Q: What is the target?

A: Adenosylmethionine decarboxylase proenzyme from Magnetococcaceae, the precursor of an enzyme in polyamine synthesis.

Q: And the site? Here are the sequences.

Target: MKIQQLIVDAYRCRGPLDDADLLIHSMTQAADLVGAQRVGEAQLRYVPHGVTAVLFLAESHILISTWPEHALAMVDVLLCNPQMNPYQAWQVMAQLLKPQGEVRFHEHIREIGAMPAQEKPFA

Starting nanobody: QVQLQESGGGLVQAGGSLRLSCAASGSTFVAYWMGWYRQAPGKLRELVAAINNNGGTFYADSVKGRFTISRDNAKNTVYLQMNSLKAEDTAVYYCNANTLRYGEFYDYWGQGTQVTVSS

Predicted complex (target, then binder):
């Protein structure tokens, strides 16, 4: 089974990067929009600031780590249904995070099951 | 080539209603995601409402309870019913569609339709 992972580095965020409850709410909205089944959540608030939060999905997750002192949010959207577009989940979260700088995307396709055929490593 | 055509914008009094439509034309694509953004002069473009191909929806807090998004998958058309309009809803409204082709997601944007709410 192939699953999609979207990693997002969002710069110059003007949203409330230190409010774990709002961050989890946004992740909940993102999951609901893409049709992912929510099963739980966890959060950690750092001192003096910063949040790591995860929303557990039936077979995957949405995760955020923030650095308010750098206006930086790092988001990880892992979705196991190929019909679910992780960019849509990001678009919902971007409404809260309000990045004003660069938003970098890294996409990964991962396989669950038997070991894949070996590929030659990059040089 | 996919093209998006917005319609239904215009001038309306505060408290009034408008219904925006966005039809996707082109070959046989089906959008995973269709949505509406808006941009007022001097402001950043913001997501207003979105709907996925399974009927899941999103609304910005500023429009929740007043706006309703819906779609007709057979026509590749999305609708935005805008009720209880306020002056701050004045903006150019853009339709957006996202589709999957050859393992990659593609964004398509309409030309925009002006909504002006007078007090």
């Amino acid at each position: 089974m192939k699953i999609q992972q979207l990693i997002v580095d969002a710069y110059r965020c003007r949203g409330p990067l230190d409010d774990a409850d709002l961050l989890i709410h946004s992740m909940t909205q993102a999951a609901d929009l893409v049709g992912a089944q929510r099963v739980g959540e966890a959060q950690l608030r750092y001192v003096p600031h910063g949040v790591t939060a995860v929303l557990f999905l039936a077979e995957s997750h949405i995760l955020i780590s923030t650095w308010p002192e750098h206006a930086l949010a790092m988001v990880d959207v892992l979705l196991c249904n190929p019909q679910m577009n992780p960019y849509q989940a990001w678009q919902v979260m971007a409404q809260l995070l309000k990045p004003q700088g660069e938003v970098r995307f890294h996409e990964h396709i991962r396989e669950i099951g038997a070991m894949p055929a070996q590929e030659k490593p990059f040089a | 080539q996919v093209q998006l055509q917005e319609s239904g914008g215009g001038l309306v009094q505060a408290g009034g209603s408008l219904r925006l439509s966005c039809a996707a034309s082109g070959s046989t694509f089906v959008a995973y995601w269709m949505g509406w953004y808006r941009q007022a002069p001097g402001k950043l473009r913001e997501l207003v409402a979105a709907i996925n191909n399974n009927g899941g929806t999103f609304y910005a807090d500023s429009v929740k309870g007043r706006f309703t998004i819906s779609r007709d998958n057979a026509k590749n058309t999305v609708y935005l019913q805008m009720n209880s309009l306020k002056a701050e809803d004045t903006a150019v409204y853009y339709c957006n569609a996202n589709t999957l082709r050859y393992g990659e997601f593609y964004d398509y944007w309409g030309q925009g339709t002006q909504v002006t709410v007078s007090s």

A: It spans two target helices, around Leu33 and Val92, and neighboring loops. Numbering is sequential along each chain, not an antibody scheme, and every mutation is in the binder. All outcomes here are predictions drawn from modeled structures of the complex, not measurements.

Q: The first step pairs glycine 56 to isoleucine with phenylalanine 105 to glutamine. What happens?

A: Gly56 in CDR2 grazes target Leu33, while Phe105 in CDR3 rests on target Asn85 and Tyr87. The variant is predicted to bind worse than the start, with no reliable pose. Either added bulk or the lost ring could be responsible.

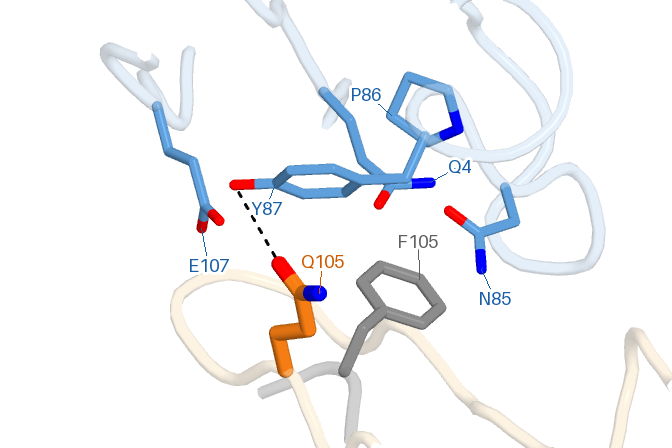
Phenylalanine 105 to glutamine near target Asn85 and Tyr87, with the old side chain gray, the new orange and the target blue. Throughout, dashed lines are the polar contacts of just the one model drawn; the description keeps to bonds found in a majority of the models.

Q: What about phenylalanine 58 to alanine, again with phenylalanine 105 to glutamine?

A: Phe58 in CDR2 lies against target Gln29, Leu33, Val92 and Gln95, and Phe105 against the Asn85 region. The calculation disfavors the pair, and placement is uncertain. Removing both rings probably sacrifices packing.

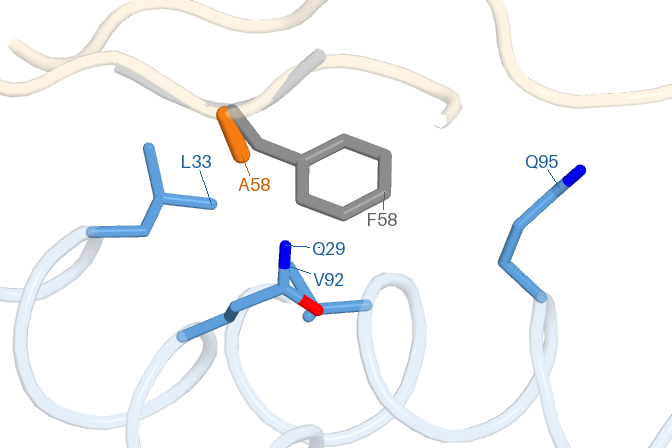
Phenylalanine 58 to alanine, overlaid on the earlier pose by target Leu33 and Val92.

Q: And tryptophan 33 to isoleucine?

A: Trp33 in CDR1 covers target Gln88 and Gln91. The mutant underperforms in silico and lacks a dependable pose. In this setting, isoleucine may not replace the ring's broad surface.

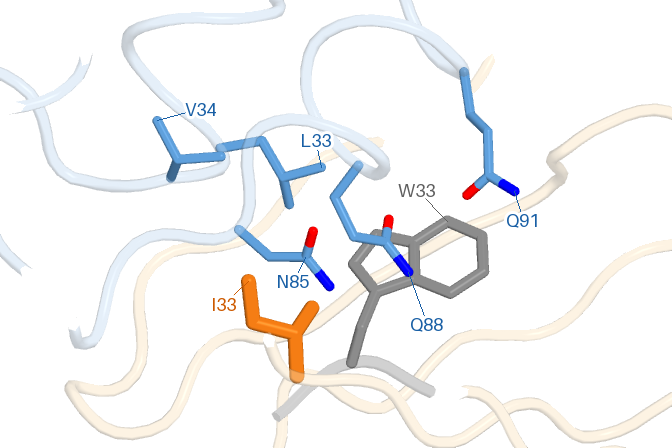
Tryptophan 33 to isoleucine near target Leu33, Gln88 and Gln91.

Q: How does glycine 56 to tyrosine fare?

A: Gly56 only brushes target Leu33. Predicted binding is worse, and no clear pose emerges. A large ring may crowd that helix.

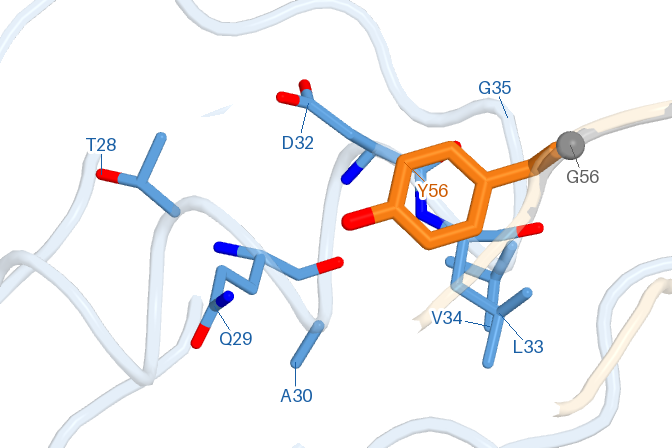
Glycine 56 to tyrosine, overlaid on the earlier pose by target Asp32 and Leu33.

Q: Take phenylalanine 58 to leucine with asparagine 98 to leucine.

A: Phe58 bridges the target helices, and Asn98 in CDR3 hydrogen-bonds to target Asn85. This combination is disfavored by the calculation, with no trustworthy pose. Leucine's side chain cannot form that bond and is smaller than phenylalanine, so either change could matter.

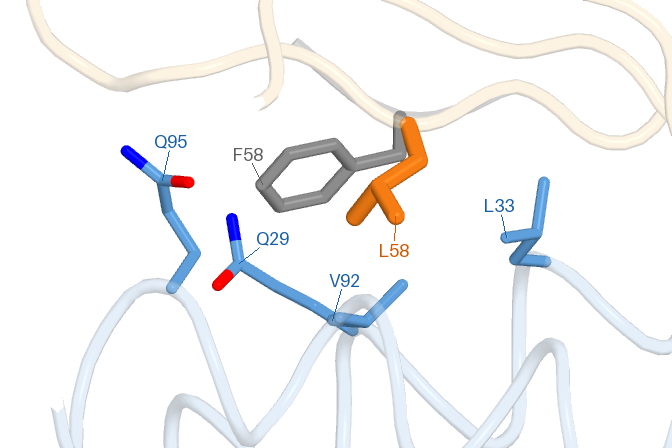
Phenylalanine 58 to leucine, overlaid on the earlier pose by target Gln29 and Val92.

Q: What does tryptophan 33 to asparagine do?

A: It replaces the ring lying on target Gln88 and Gln91. The design is predicted to bind worse and finds no settled position. A short polar group likely supplies too little packing.

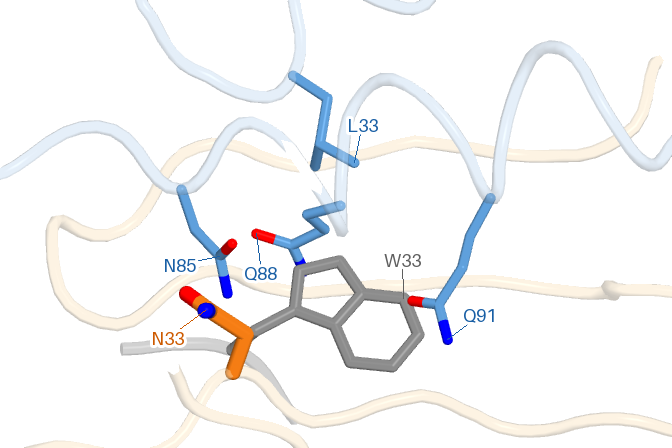
Tryptophan 33 to asparagine near target Gln88 and Gln91.

Q: And phenylalanine 58 to glutamate?

A: The Phe58 contacts include target Leu33 and Val92. Glutamate underperforms in silico, leaving the pose unresolved. Burying a charge against those hydrophobic residues is probably costly.

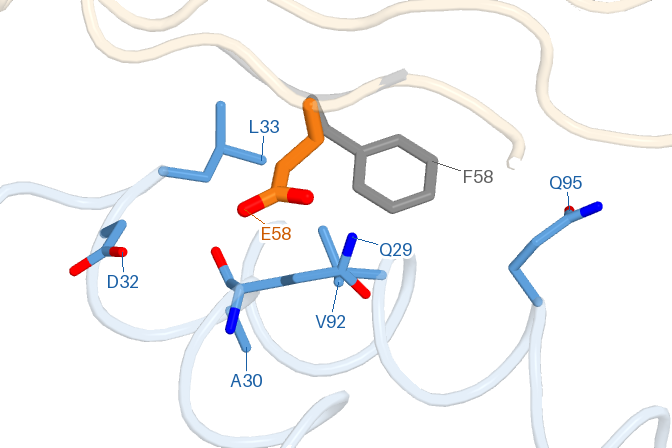
Phenylalanine 58 to glutamate, overlaid on the earlier pose by target Leu33 and Val92.

Q: What of valine 30 to isoleucine?

A: Val30 in CDR1 has no consistent target contact. The mutant is predicted to bind better and becomes the current lead. Ile30 has none either, so contacts do not explain the gain.

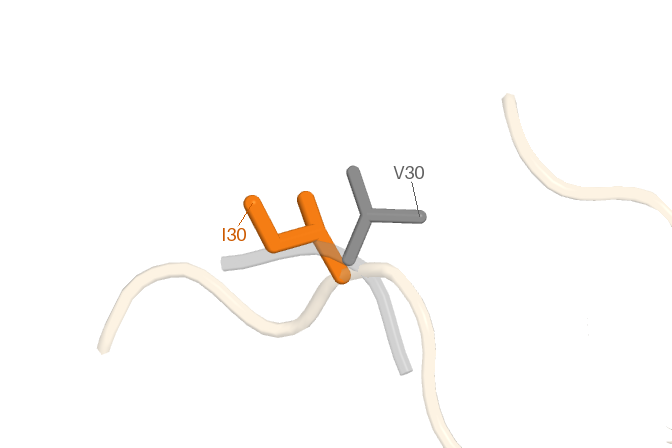
Valine 30 to isoleucine, with no target residue close enough to draw.

Q: On that background, what about glycine 56 to tyrosine plus threonine 99 to valine?

A: Gly56 skims target Leu33, and Thr99 in CDR3 makes no lasting contact. The calculation strongly disfavors the pair, and the pose is unreliable. Tyrosine may again crowd the helix, though valine's share is unknown.

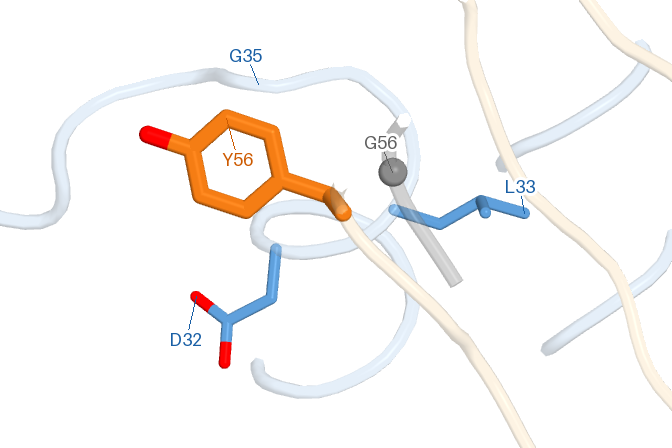
Glycine 56 to tyrosine near target Asp32, Leu33 and Gly35.

Q: Next is tyrosine 32 to asparagine with tryptophan 33 to isoleucine.

A: In the current lead, Tyr32 has no steady contact, while Trp33 touches target Leu33, Gln88 and Gln91. This variant is predicted to bind far better, and both mutations carry forward. The pose shifts: Asn32 hydrogen-bonds to the target's Gln83 backbone, and Ile33 sits on target Leu33 and Gln88.

Binder Leu47 trades its backbone bond to target Gln95 for packing on Gln91 and Val92, and binder Ala50 meets target Leu33. Binder Asn52 loses a bond to target Gln88, and binder Leu100 leaves target Tyr87. Smaller side chains may let the nanobody reseat. Ile33 alone was disfavored in the starting design, so its value appears to depend on context.

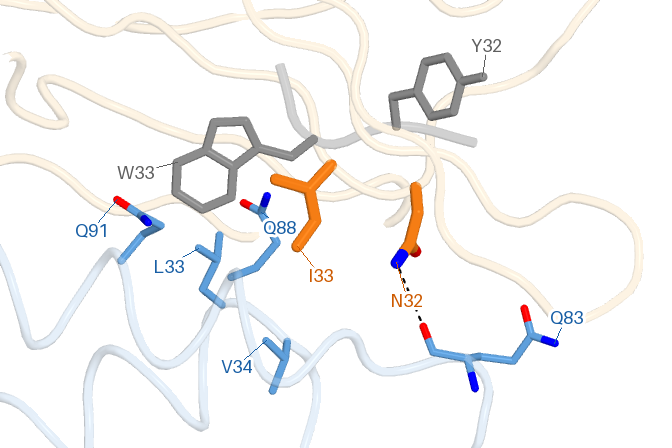
Tyrosine 32 to asparagine and tryptophan 33 to isoleucine near target Leu33, Gln83 and Gln88.

Q: How about isoleucine 33 to threonine with leucine 100 to threonine?

A: Ile33 contacts target Leu33 and Gln88, and Leu100 in CDR3 contacts target Gln83. The pair underperforms badly in silico, without a credible pose. Both substitutions shed hydrophobic surface, a plausible cause.

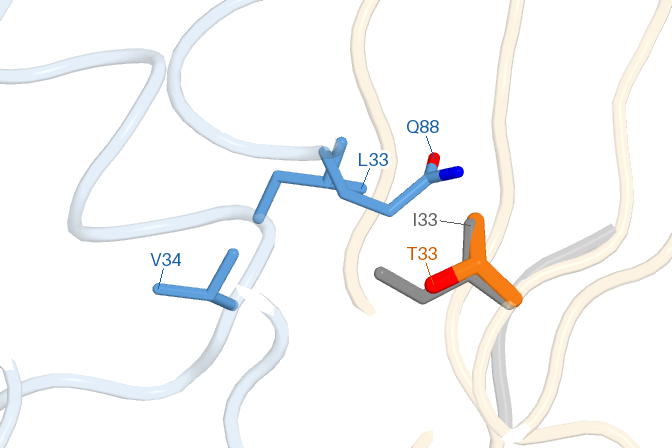
Isoleucine 33 to threonine, overlaid on the earlier pose by target Leu33, Val34 and Gln88.

Q: And leucine 100 to isoleucine with phenylalanine 105 to valine?

A: Both old residues touch target Gln83, and Phe105 also covers target Met84 and Asn85. Predicted binding is much worse. Ile100 adds target Asn85, Val105 meets target Asn85 and Tyr87, and binder Asn96 gains a hydrogen bond to target Gln88. These may not repay the lost ring's coverage, though neither mutation is isolated.

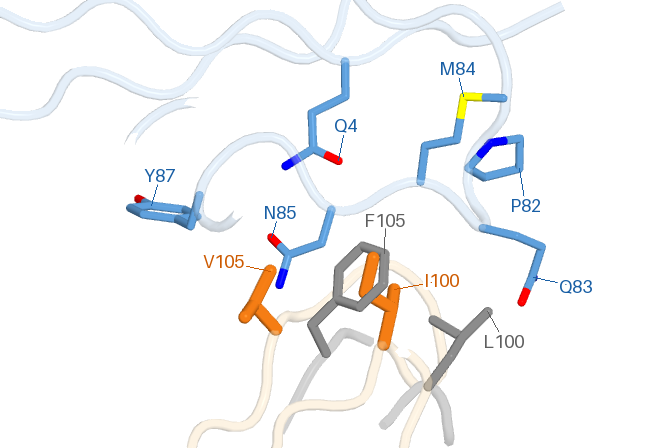
Leucine 100 to isoleucine and phenylalanine 105 to valine near target Gln83, Met84 and Asn85.

Q: What follows from glycine 56 to asparagine with asparagine 98 to aspartate?

A: Gly56 grazes target Leu33, while Asn98 hydrogen-bonds to target Asn85 and packs against it and Gln88. The calculation favors this step, making it the current lead. Asn56 bonds to the target's Asp32 backbone, and Asp98 keeps the Asn85 bond and Gln88 packing, although binder Asn32 loses its bond. A compact amide may suit the exposed backbone, and a carboxylate is a good acceptor, but the credit cannot be divided.

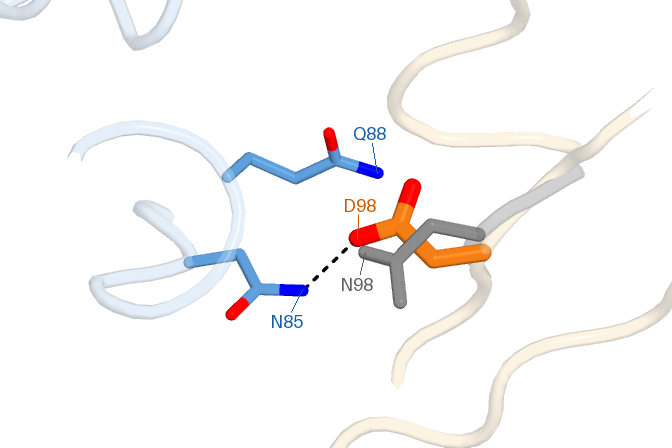
Asparagine 98 to aspartate beside target Asn85 and Gln88.

Q: Consider aspartate 98 to asparagine with threonine 99 to valine.

A: Asp98 engages target Asn85 and Gln88, and Thr99 has no stable contact. The result underperforms the current lead in silico. Asn98 keeps the same contacts, Val99 makes none, and binder Asn32 regains its bond to target Gln83. Contacts leave the decline unexplained, and either mutation could cause it.

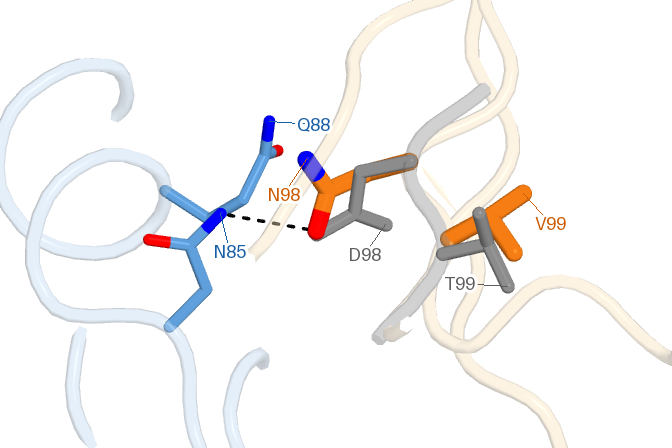
Aspartate 98 to asparagine and threonine 99 to valine near target Asn85 and Gln88.

Q: What about asparagine 96 to leucine?

A: Asn96 in CDR3 just reaches target Gln88. Leucine is predicted to bind worse. Its contact is equally faint, so the interface offers no clear explanation.

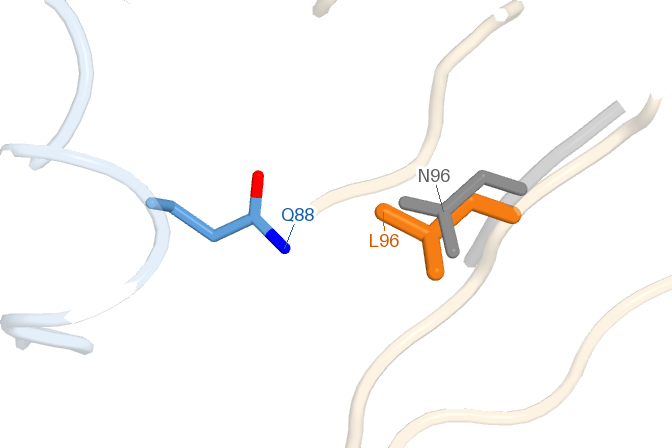
Asparagine 96 to leucine near target Gln88.

Q: And isoleucine 33 to glutamine with asparagine 96 to serine?

A: Ile33 nestles against target Leu33, Val34 and Gln88, the last of which Asn96 brushes. The calculation heavily disfavors this step. Gln33 and binder Asp98 gain hydrogen bonds to target Gln88, and binder Asn56 packs on target Leu33. However, Gln33 loses both hydrophobic partners and Ser96 has no steady contact. The lost packing may outweigh the new bonds.

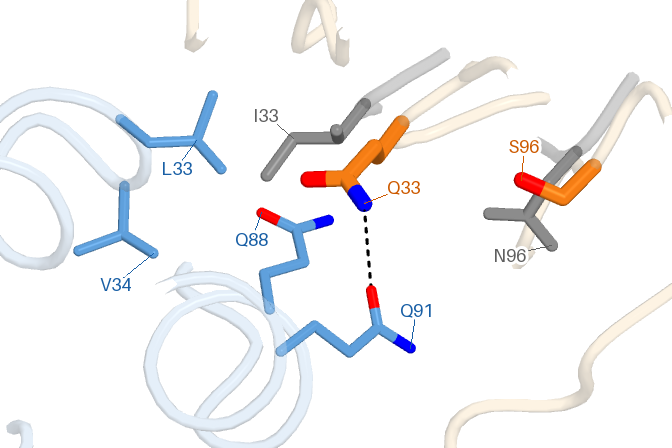
Isoleucine 33 to glutamine and asparagine 96 to serine near target Leu33, Val34 and Gln88.

Q: How does phenylalanine 58 to leucine do by itself?

A: Phe58 now spans target Gln29, Val92 and Gln95. The mutant is predicted to bind far worse. It adopts a different pose, with Leu58 keeping the first two contacts but losing Gln95. The ring's breadth probably helps seat the binder.

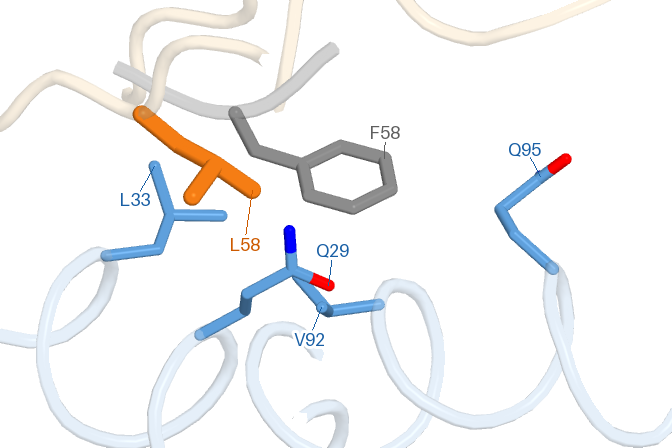
Phenylalanine 58 to leucine near target Gln29, Val92 and Gln95.

Q: Which design is best overall?

A: The one carrying Ile30, Asn32, Ile33, Asn56 and Asp98. It is predicted to bind far better than the start, with a confidently modeled interface.

Its sequence: QVQLQESGGGLVQAGGSLRLSCAASGSTFIANIMGWYRQAPGKLRELVAAINNNGNTFYADSVKGRFTISRDNAKNTVYLQMNSLKAEDTAVYYCNADTLRYGEFYDYWGQGTQVTVSS

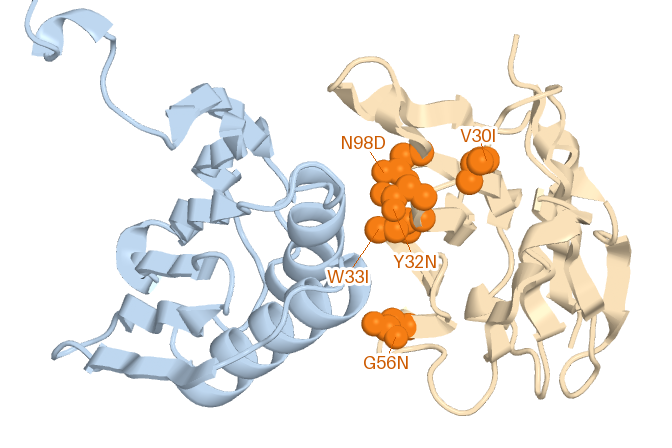
The final complex, with the target pale blue, the binder pale orange and mutated side chains as orange spheres.

Q: What does this target want from a binder?

A: The predictions favor hydrophobic packing on its helices: binder Phe58 across target Gln29, Val92 and Gln95, binder Leu47 on target Gln91 and Val92, and binder Ile33, introduced alongside Asn32, on target Leu33 and Val34. Binder Leu100 and Phe105 cover the target's Gln83 loop.

Short polar side chains supply hydrogen bonds, from binder Asn52 and Asn56 to the target backbone at Leu33 and Asp32, and from binder Asp98 to target Asn85.

In the binder, the calculations argue against smaller or charged residues at 58, bulky ones at 56, polar ones at 33 and leucine at 96. Every variant lacking Phe105 is also disfavored, though each carries another mutation. Extra hydrogen bonds do not appear to make up for lost packing.